# Designing an antibody against Holliday junction resolvase

Target, Holliday junction resolvase (possibly one domain of it), with residues written unprefixed: MKRSFNRDEFVGSLDSRQKGARYERELARKFRAEGYDARRGQQYCGANGDADVVGLPGIHVEAKRVDRLQLQNAMDQAVRDARPGELPAVFHRKNNCKTLVTMRIDDWFKIYREWEAGNEVD

Starting antibody Fv, with heavy (H:) and light (L:) chains each numbered sequentially: VH: QVQLQESGPGLVQPSQSLSITCTVSGFSLTSFSVHWVRQSPGKGLEWLGVITNNGKPFYNAAFISRLSISKDNSKSQVFFKMNSLQTNDTAIYFCVRPKQGSPSFAYWGQGTLVTVSA VL: DVLMTQTPLSLPVSLGDQASISCRSSQTLLLDGKTNLLEWYLQKPGQSPKLLIYKGSNRFSGVPDRFSGSGSGTDFTLKISRVEAADLGVYYCFQLYDDPYTFGGGTKLEIK

This is the structural model for those sequences.
Amino acid sequence: MKRSFNRDEFVGSLDSRQKGARYERELARKFRAEGYDARRGQQYCGANGDADVVGLPGIHVEAKRVDRLQLQNAMDQAVRDARPGELPAVFHRKNNCKTLVTMRIDDWFKIYREWEAGNEVD
Amino acid sequence: QVQLQESGPGLVQPSQSLSITCTVSGFSLTSFSVHWVRQSPGKGLEWLGVITNNGKPFYNAAFISRLSISKDNSKSQVFFKMNSLQTNDTAIYFCVRPKQGSPSFAYWGQGTLVTVSA
Amino acid sequence: DVLMTQTPLSLPVSLGDQASISCRSSQTLLLDGKTNLLEWYLQKPGQSPKLLIYKGSNRFSGVPDRFSGSGSGTDFTLKISRVEAADLGVYYCFQLYDDPYTFGGGTKLEIK
């Protein structure tokens, strides 16, 4: 197995930044289809600290469009960047795959308990 | 009752700035975004931008160099400012709120006519 | 920007007629093969626009069932099965697929 010849050249490439921006637009569209007034968090690429997609109440969205995701690193970033009271979530997709959402288990249970309680209404 | 009402200057001279205040009632600006749309004879309906519930503005790229949107949550007011007006900026300006649970524009103000006349 | 093209520009009808209004977008509005991010609005004279149809074909609350939206992707149609006086005004299609959001140029529904 051969390593990539120059890992730093793959990480900062302009193609990678454009791919990320396209994914953020894709997520914003999905959120709008789900009923949220969502859009990309920045009008310029390369924003620091802000959610990659805004308009999903109570959730800090980190968007990752990569084939080999370092998931714990992405999750740690989402935790650092989330505002107080927000639940950090990583939305991520590989080539030819559907988007997955990753959350910390305690945060997931905050959502699950609300969903479960709503089902008891009947 | 959800209501939005625009208050603007009516008449503006070319090269001057436009300021419009949208006063809202029946909902909190901390819970909903407010959009701005204008309607002109030349270009019909145009989306200009939005201010989110958290107070972050986003603009149509065609207007970003001269448009500023802000708000005061405690006064239930959204502020629209556009610089360097020209005659083709003559339009009815609306503030608009999405429906709860949807991005659709369910609640519109009555609109305020702004005429830019040399 | 997504260009939204409506035809016709003006549509004269008699009351009771069926009316059909077309909207074409410069790119697909269909998300994931499932959801069209396309809406229809009616602006009656002297009023603000009002939402009629969302997601291409869903009637908003209180909209009569004589209004129907159809089409997908880049080609959309609004039909009114029996035009009433209250239906007169300008109809706009609207896309929220890409930023900036854009409207069609409008179709004026008016009496012959």

All structures and outcomes here are computed predictions, untested by experiment.

## L to F at position L:96

L:L96, in CDR-L3, rests against the target's R32 and hydrogen bonds to it through its backbone. Is the F variant predicted to improve on the starting design?

Result: No, it is a large step backward in predicted binding. The model finds no reliable way to seat the antibody, so there are no new contacts to read. A rigid ring may be too bulky here. L:L96 stays.

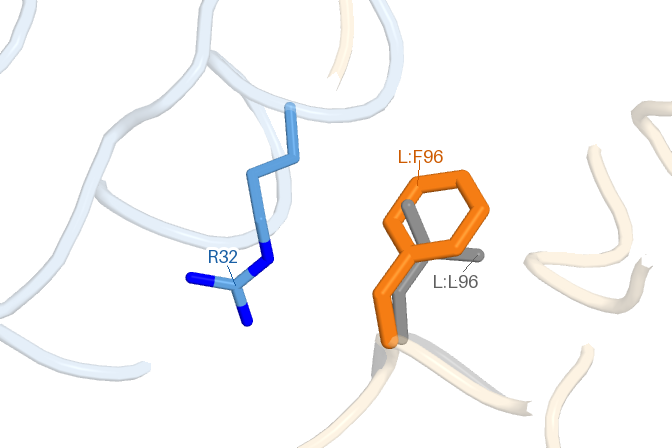
L to F at position L:96 beside R32, with the old side chain in gray, the new one in orange and target residues in blue. Throughout, dashed lines are the polar contacts of just the one model drawn; the text counts only contacts that most of the models share.

## F to L at position H:58

H:F58, in CDR-H2, lies across R39, G41, Q43 and V54. Does L raise, lower or preserve predicted binding?

Result: It lowers it. L keeps the first three contacts but no longer reaches V54. Although H:K56 now touches G41, R39 loses its packing with H:V50 and its hydrogen bond with L:Y101. This patch probably needs a broader surface than L offers, so H:F58 stays.

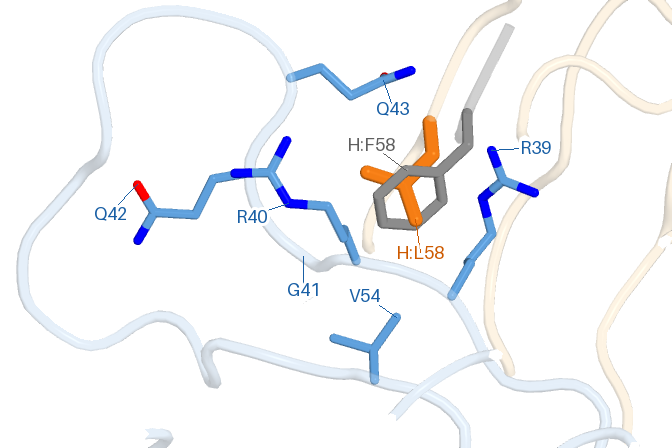
F to L at position H:58, with target residues including R39, G41, Q43 and V54.

## Y to W at position L:97

L:Y97, in CDR-L3, leans on R29 and hydrogen bonds through its backbone to R29 and R32, both in a target helix. Is the W variant worth synthesizing for tighter binding?

Result: Yes, likely worth it, as predicted binding improves. W makes the same contacts, while L:L96 stops packing on R32. The larger ring might cover the arginine side chain of R29 better, though the contacts alone do not explain the gain. This becomes the best design so far.

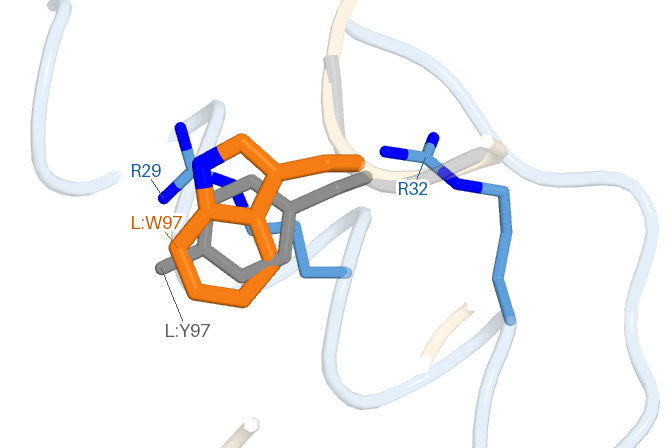
Y to W at position L:97, with R29 and R32.

## F to N at position H:58

This mutation puts a small polar amide in place of the ring covering R39, G41, Q43 and V54. Is the variant predicted to beat the best design so far?

Result: No, it is a step backward. N touches R39 and Q42 and hydrogen bonds to the backbone of R40, but lets go of G41, Q43 and V54. The backbone bond from H:Y59 shifts from Q43 to Q42, H:N54 bonds to E86, and H:K56 comes near the like-charged R83. As with L, a smaller side chain seems unable to replace the ring's coverage. H:F58 is kept.

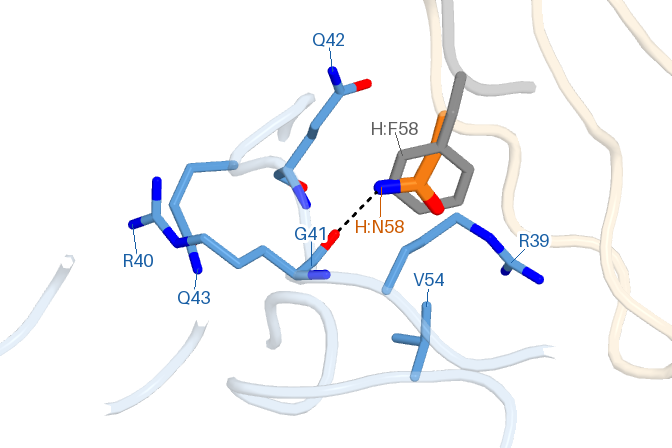
F to N at position H:58, with the target's R39 through Q43 and V54.

## S to R at position H:33

H:S33, in CDR-H1, hydrogen bonds to D37 in a target loop. Does R strengthen, weaken or preserve predicted binding?

Result: It weakens it greatly, and no dependable bound arrangement emerges. Arginine can pair with aspartate, but a side chain this long probably cannot fit where serine sits. The mutation is dropped.

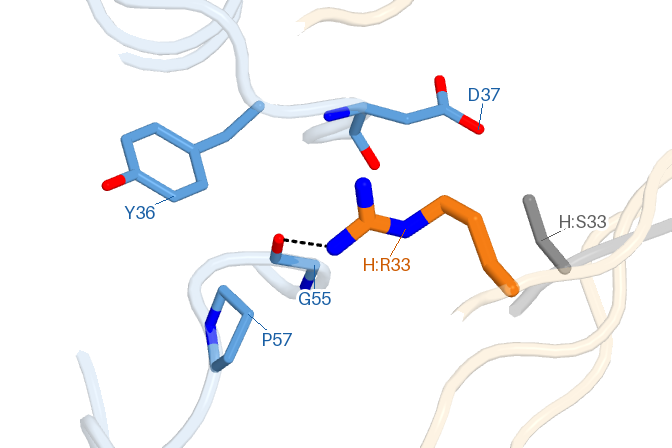
S to R at position H:33, with target residues including Y36 and D37.

## K to R at position H:56, S to A at H:102 and Y to R at L:101

H:K56 hydrogen bonds to the backbone of G41 and forms a salt bridge with D50. H:S102, in CDR-H3, pairs backbone to backbone with G35, and L:Y101, in CDR-L3, packs against R32. Is this variant worth making for tighter binding?

Result: Probably not; predicted binding looks unchanged. H:R56 keeps the G41 bond but loses D50, and H:A102 keeps the backbone pairing. L:R101 forms a salt bridge with D37 but sits near the positive R32 and R39, while L:D99 gains a salt bridge to R32. Gains and losses may cancel, but the individual effects cannot be separated. None is carried forward.

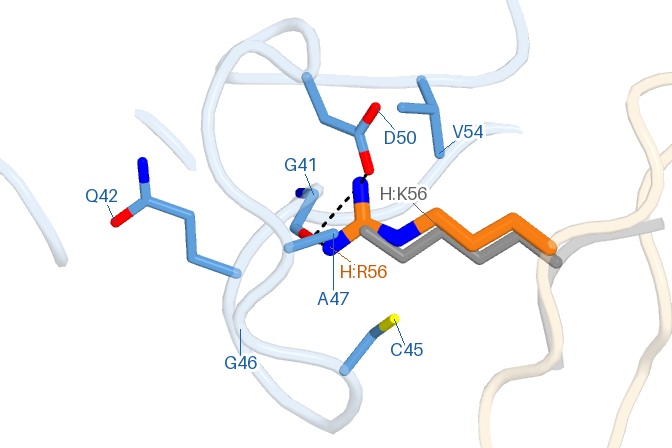
K to R at position H:56, with target residues including G41 and D50.

## K to S at position H:56

Here only H:K56 changes, the CDR-H2 residue that reaches both G41 and D50. Is the S variant a predicted improvement over the best design so far?

Result: No, it is on par. S gives up the G41 bond and replaces the salt bridge with a hydrogen bond to D50. A positive charge therefore seems dispensable here. H:K56 remains.

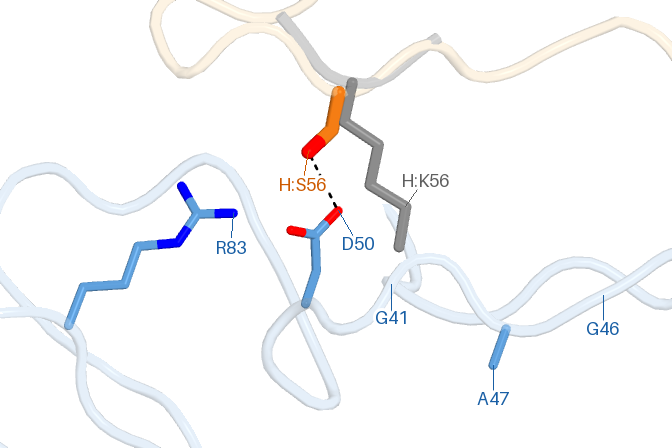
K to S at position H:56, with target residues including G41 and D50.

## P to E at position H:57, G to A at L:56 and W to Y at L:97

H:P57 only grazes Q43, and L:G56 has no lasting contact with the target. L:W97 packs on R29, with backbone bonds to R29 and R32. Do these mutations raise, lower or preserve predicted binding?

Result: They lower it. Neither H:E57 nor L:A56 steadily touches the target, and L:Y97 makes the same contacts as W. Undoing the earlier gain at L:97 is a plausible cause, though the other mutations may contribute. All three are discarded.

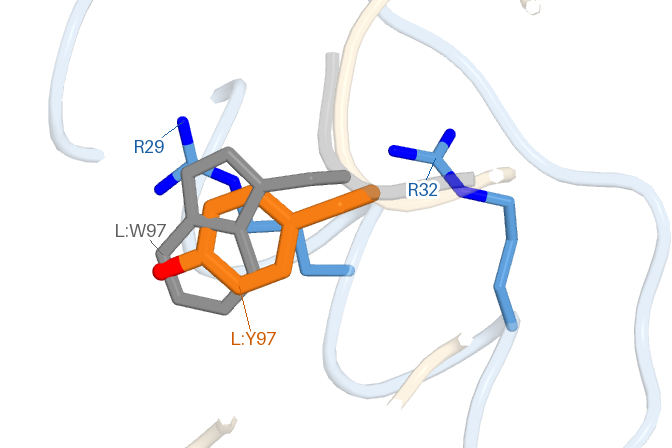
W to Y at position L:97, with R29 and R32.

## V to G at position H:50, N to K at H:54 and Y to T at L:101

H:V50 packs against R39, H:N54 brushes R83, and L:Y101 rests on R32. Would this variant be worth synthesizing for tighter binding?

Result: No, it is predicted to bind worse. H:G50 loses contact, H:K54 still only brushes R83, and L:T101 leaves R32 to pack against and hydrogen bond with R39. New packing appears on D37 and V54, but H:F58 slips off G41 and Q43, and H:Y59 loses its Q43 bond. Shrinking two interface side chains may let CDR-H2 shift, although no single mutation can be blamed. None is kept.

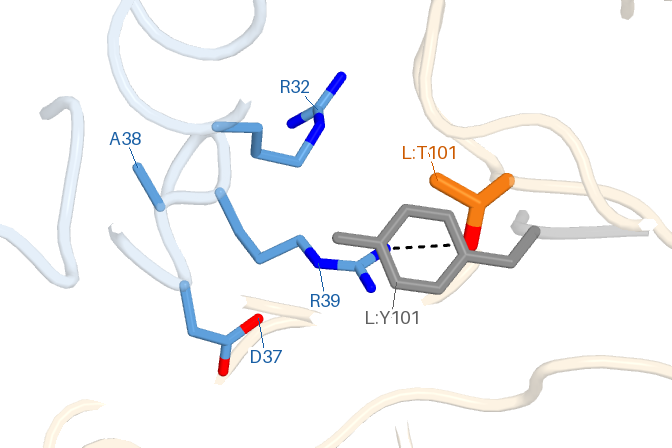
Y to T at position L:101, with R32, D37, A38 and R39.

## S to N at position H:33

H:S33 offers its hydroxyl to D37, which also hydrogen bonds with H:H35. Is the N variant predicted to improve on the best design so far?

Result: Yes, it is an improvement. N hydrogen bonds to both the side chain and the backbone of D37. The amide appears long enough to add a bond, yet compact enough to avoid the crowding suspected with R. H:N33 joins L:W97 in the best design so far.

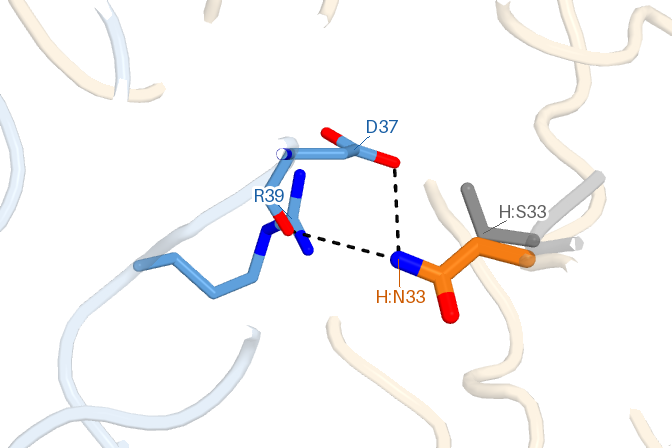
S to N at position H:33, with D37 and R39.

## G to F at position H:101, F to A at L:60 and D to E at L:99

H:G101 lightly touches G35, L:F60 makes no steady target contact, and L:D99, in CDR-L3, forms a salt bridge with R39. Does predicted binding rise, fall or hold?

Result: It rises. L:E99 keeps the salt bridge and also packs against R39. H:F101 still only skims G35, and L:A60 stays out of contact. Elsewhere, L:Y101 gains a hydrogen bond to R32, and H:P103 leaves Y36. The longer acid may suit R39 better, but the credit belongs to the set, and all three are carried forward.

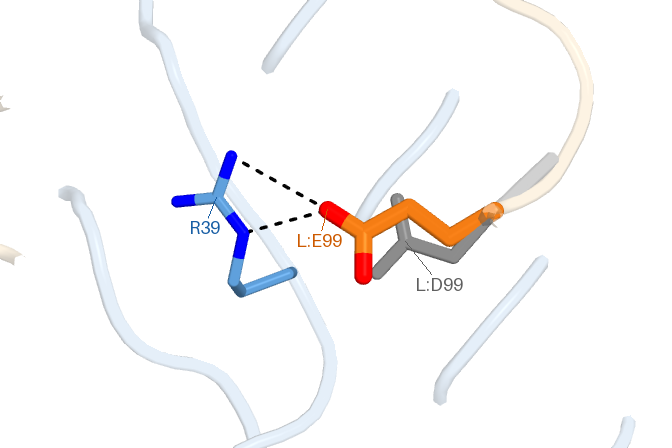
D to E at position L:99, with R39.

## T to Y at position L:35

L:T35, in CDR-L1, sits against A33 in the target helix. Is the Y variant worth making for tighter binding?

Result: Probably not; binding is predicted to stay about the same. Y keeps the A33 contact and adds a hydrogen bond to E34. That bond may do little more than replace one with water. L:T35 stays.

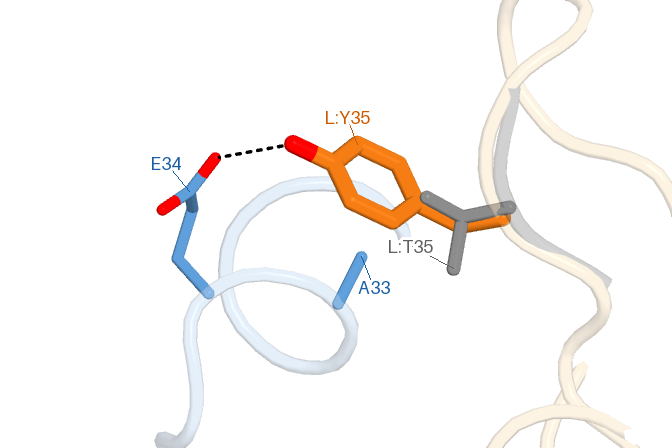
T to Y at position L:35, with A33 and E34.

## Y to W at position L:101

L:Y101 now both packs against R32 and hydrogen bonds to it. Is the W variant a predicted improvement over the best design so far?

Result: No, it is a step backward. W keeps the packing but loses the hydrogen bond. The L:D98 salt bridge to R29 also goes, as do the contacts of H:V50 with R39 and L:L31 with K30, despite new heavy-chain packing on Y36, D50 and R83. The bulkier ring, lacking a hydroxyl, probably unsettles its neighbors. L:Y101 is retained.

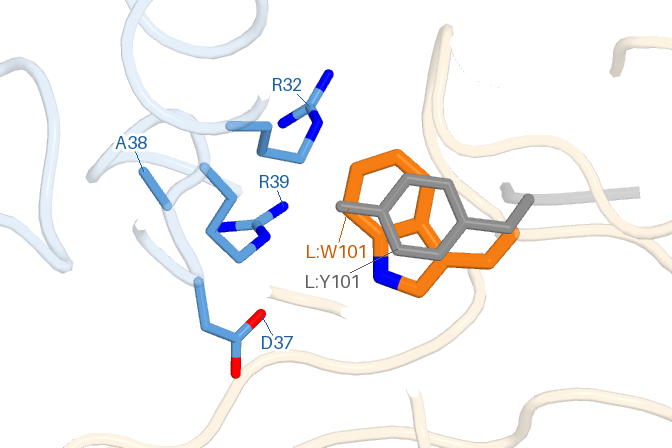
Y to W at position L:101, with R32, D37, A38 and R39.

## Y to F at position H:59

H:Y59, in CDR-H2, hydrogen bonds to Q43 through its backbone. Does F raise, lower or preserve predicted binding?

Result: It preserves it. The bond survives, and H:N54 now packs against R83. Since the contact comes from the backbone, the hydroxyl probably matters little. H:Y59 stays.

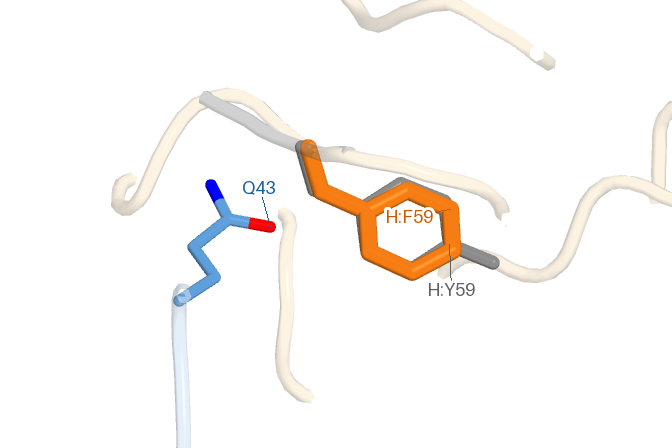
Y to F at position H:59, with Q43.

## What the predictions favor for this target

The best design overall carries H:N33, H:F101, L:A60, L:W97 and L:E99. It is predicted to bind far better than the starting design, with a confidently modelled interface.

Final sequences: VH: QVQLQESGPGLVQPSQSLSITCTVSGFSLTSFNVHWVRQSPGKGLEWLGVITNNGKPFYNAAFISRLSISKDNSKSQVFFKMNSLQTNDTAIYFCVRPKQFSPSFAYWGQGTLVTVSA VL: DVLMTQTPLSLPVSLGDQASISCRSSQTLLLDGKTNLLEWYLQKPGQSPKLLIYKGSNRASGVPDRFSGSGSGTDFTLKISRVEAADLGVYYCFQLWDEPYTFGGGTKLEIK

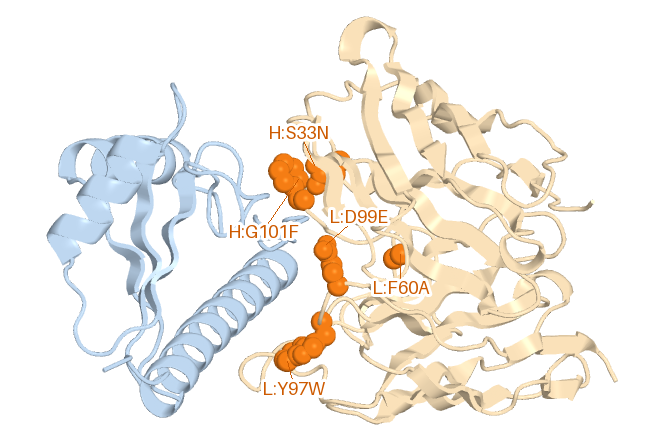
The final complex, with the target in pale blue, the antibody in pale orange and the side chains that differ from the start as orange spheres.

On the target helix, R29 and R32 are held mainly by CDR-L3. The predictions favor a large aromatic W at L:97, leucine at L:96, and Y at L:101 for both packing and hydrogen bonding. Acidic side chains meet the arginines: L:D98 pairs with R29 and L:E99 with R39, though the benefit of E was never isolated.

In the neighboring target loop, D37 favors a compact hydrogen-bonding partner, with N at H:33 the best tried, alongside H:H35. The patch formed by R39, G41, Q43 and V54 favors the broad ring of H:F58, with H:V50 also resting on R39. Side chains at H:56, H:59 and L:35 tolerate the changes tried, without predicted gain.

The predictions argue most strongly against F at L:96 and R at H:33, and also against W at L:101 and smaller side chains at H:58. An extra hydrogen bond or salt bridge does not by itself ensure better predicted binding.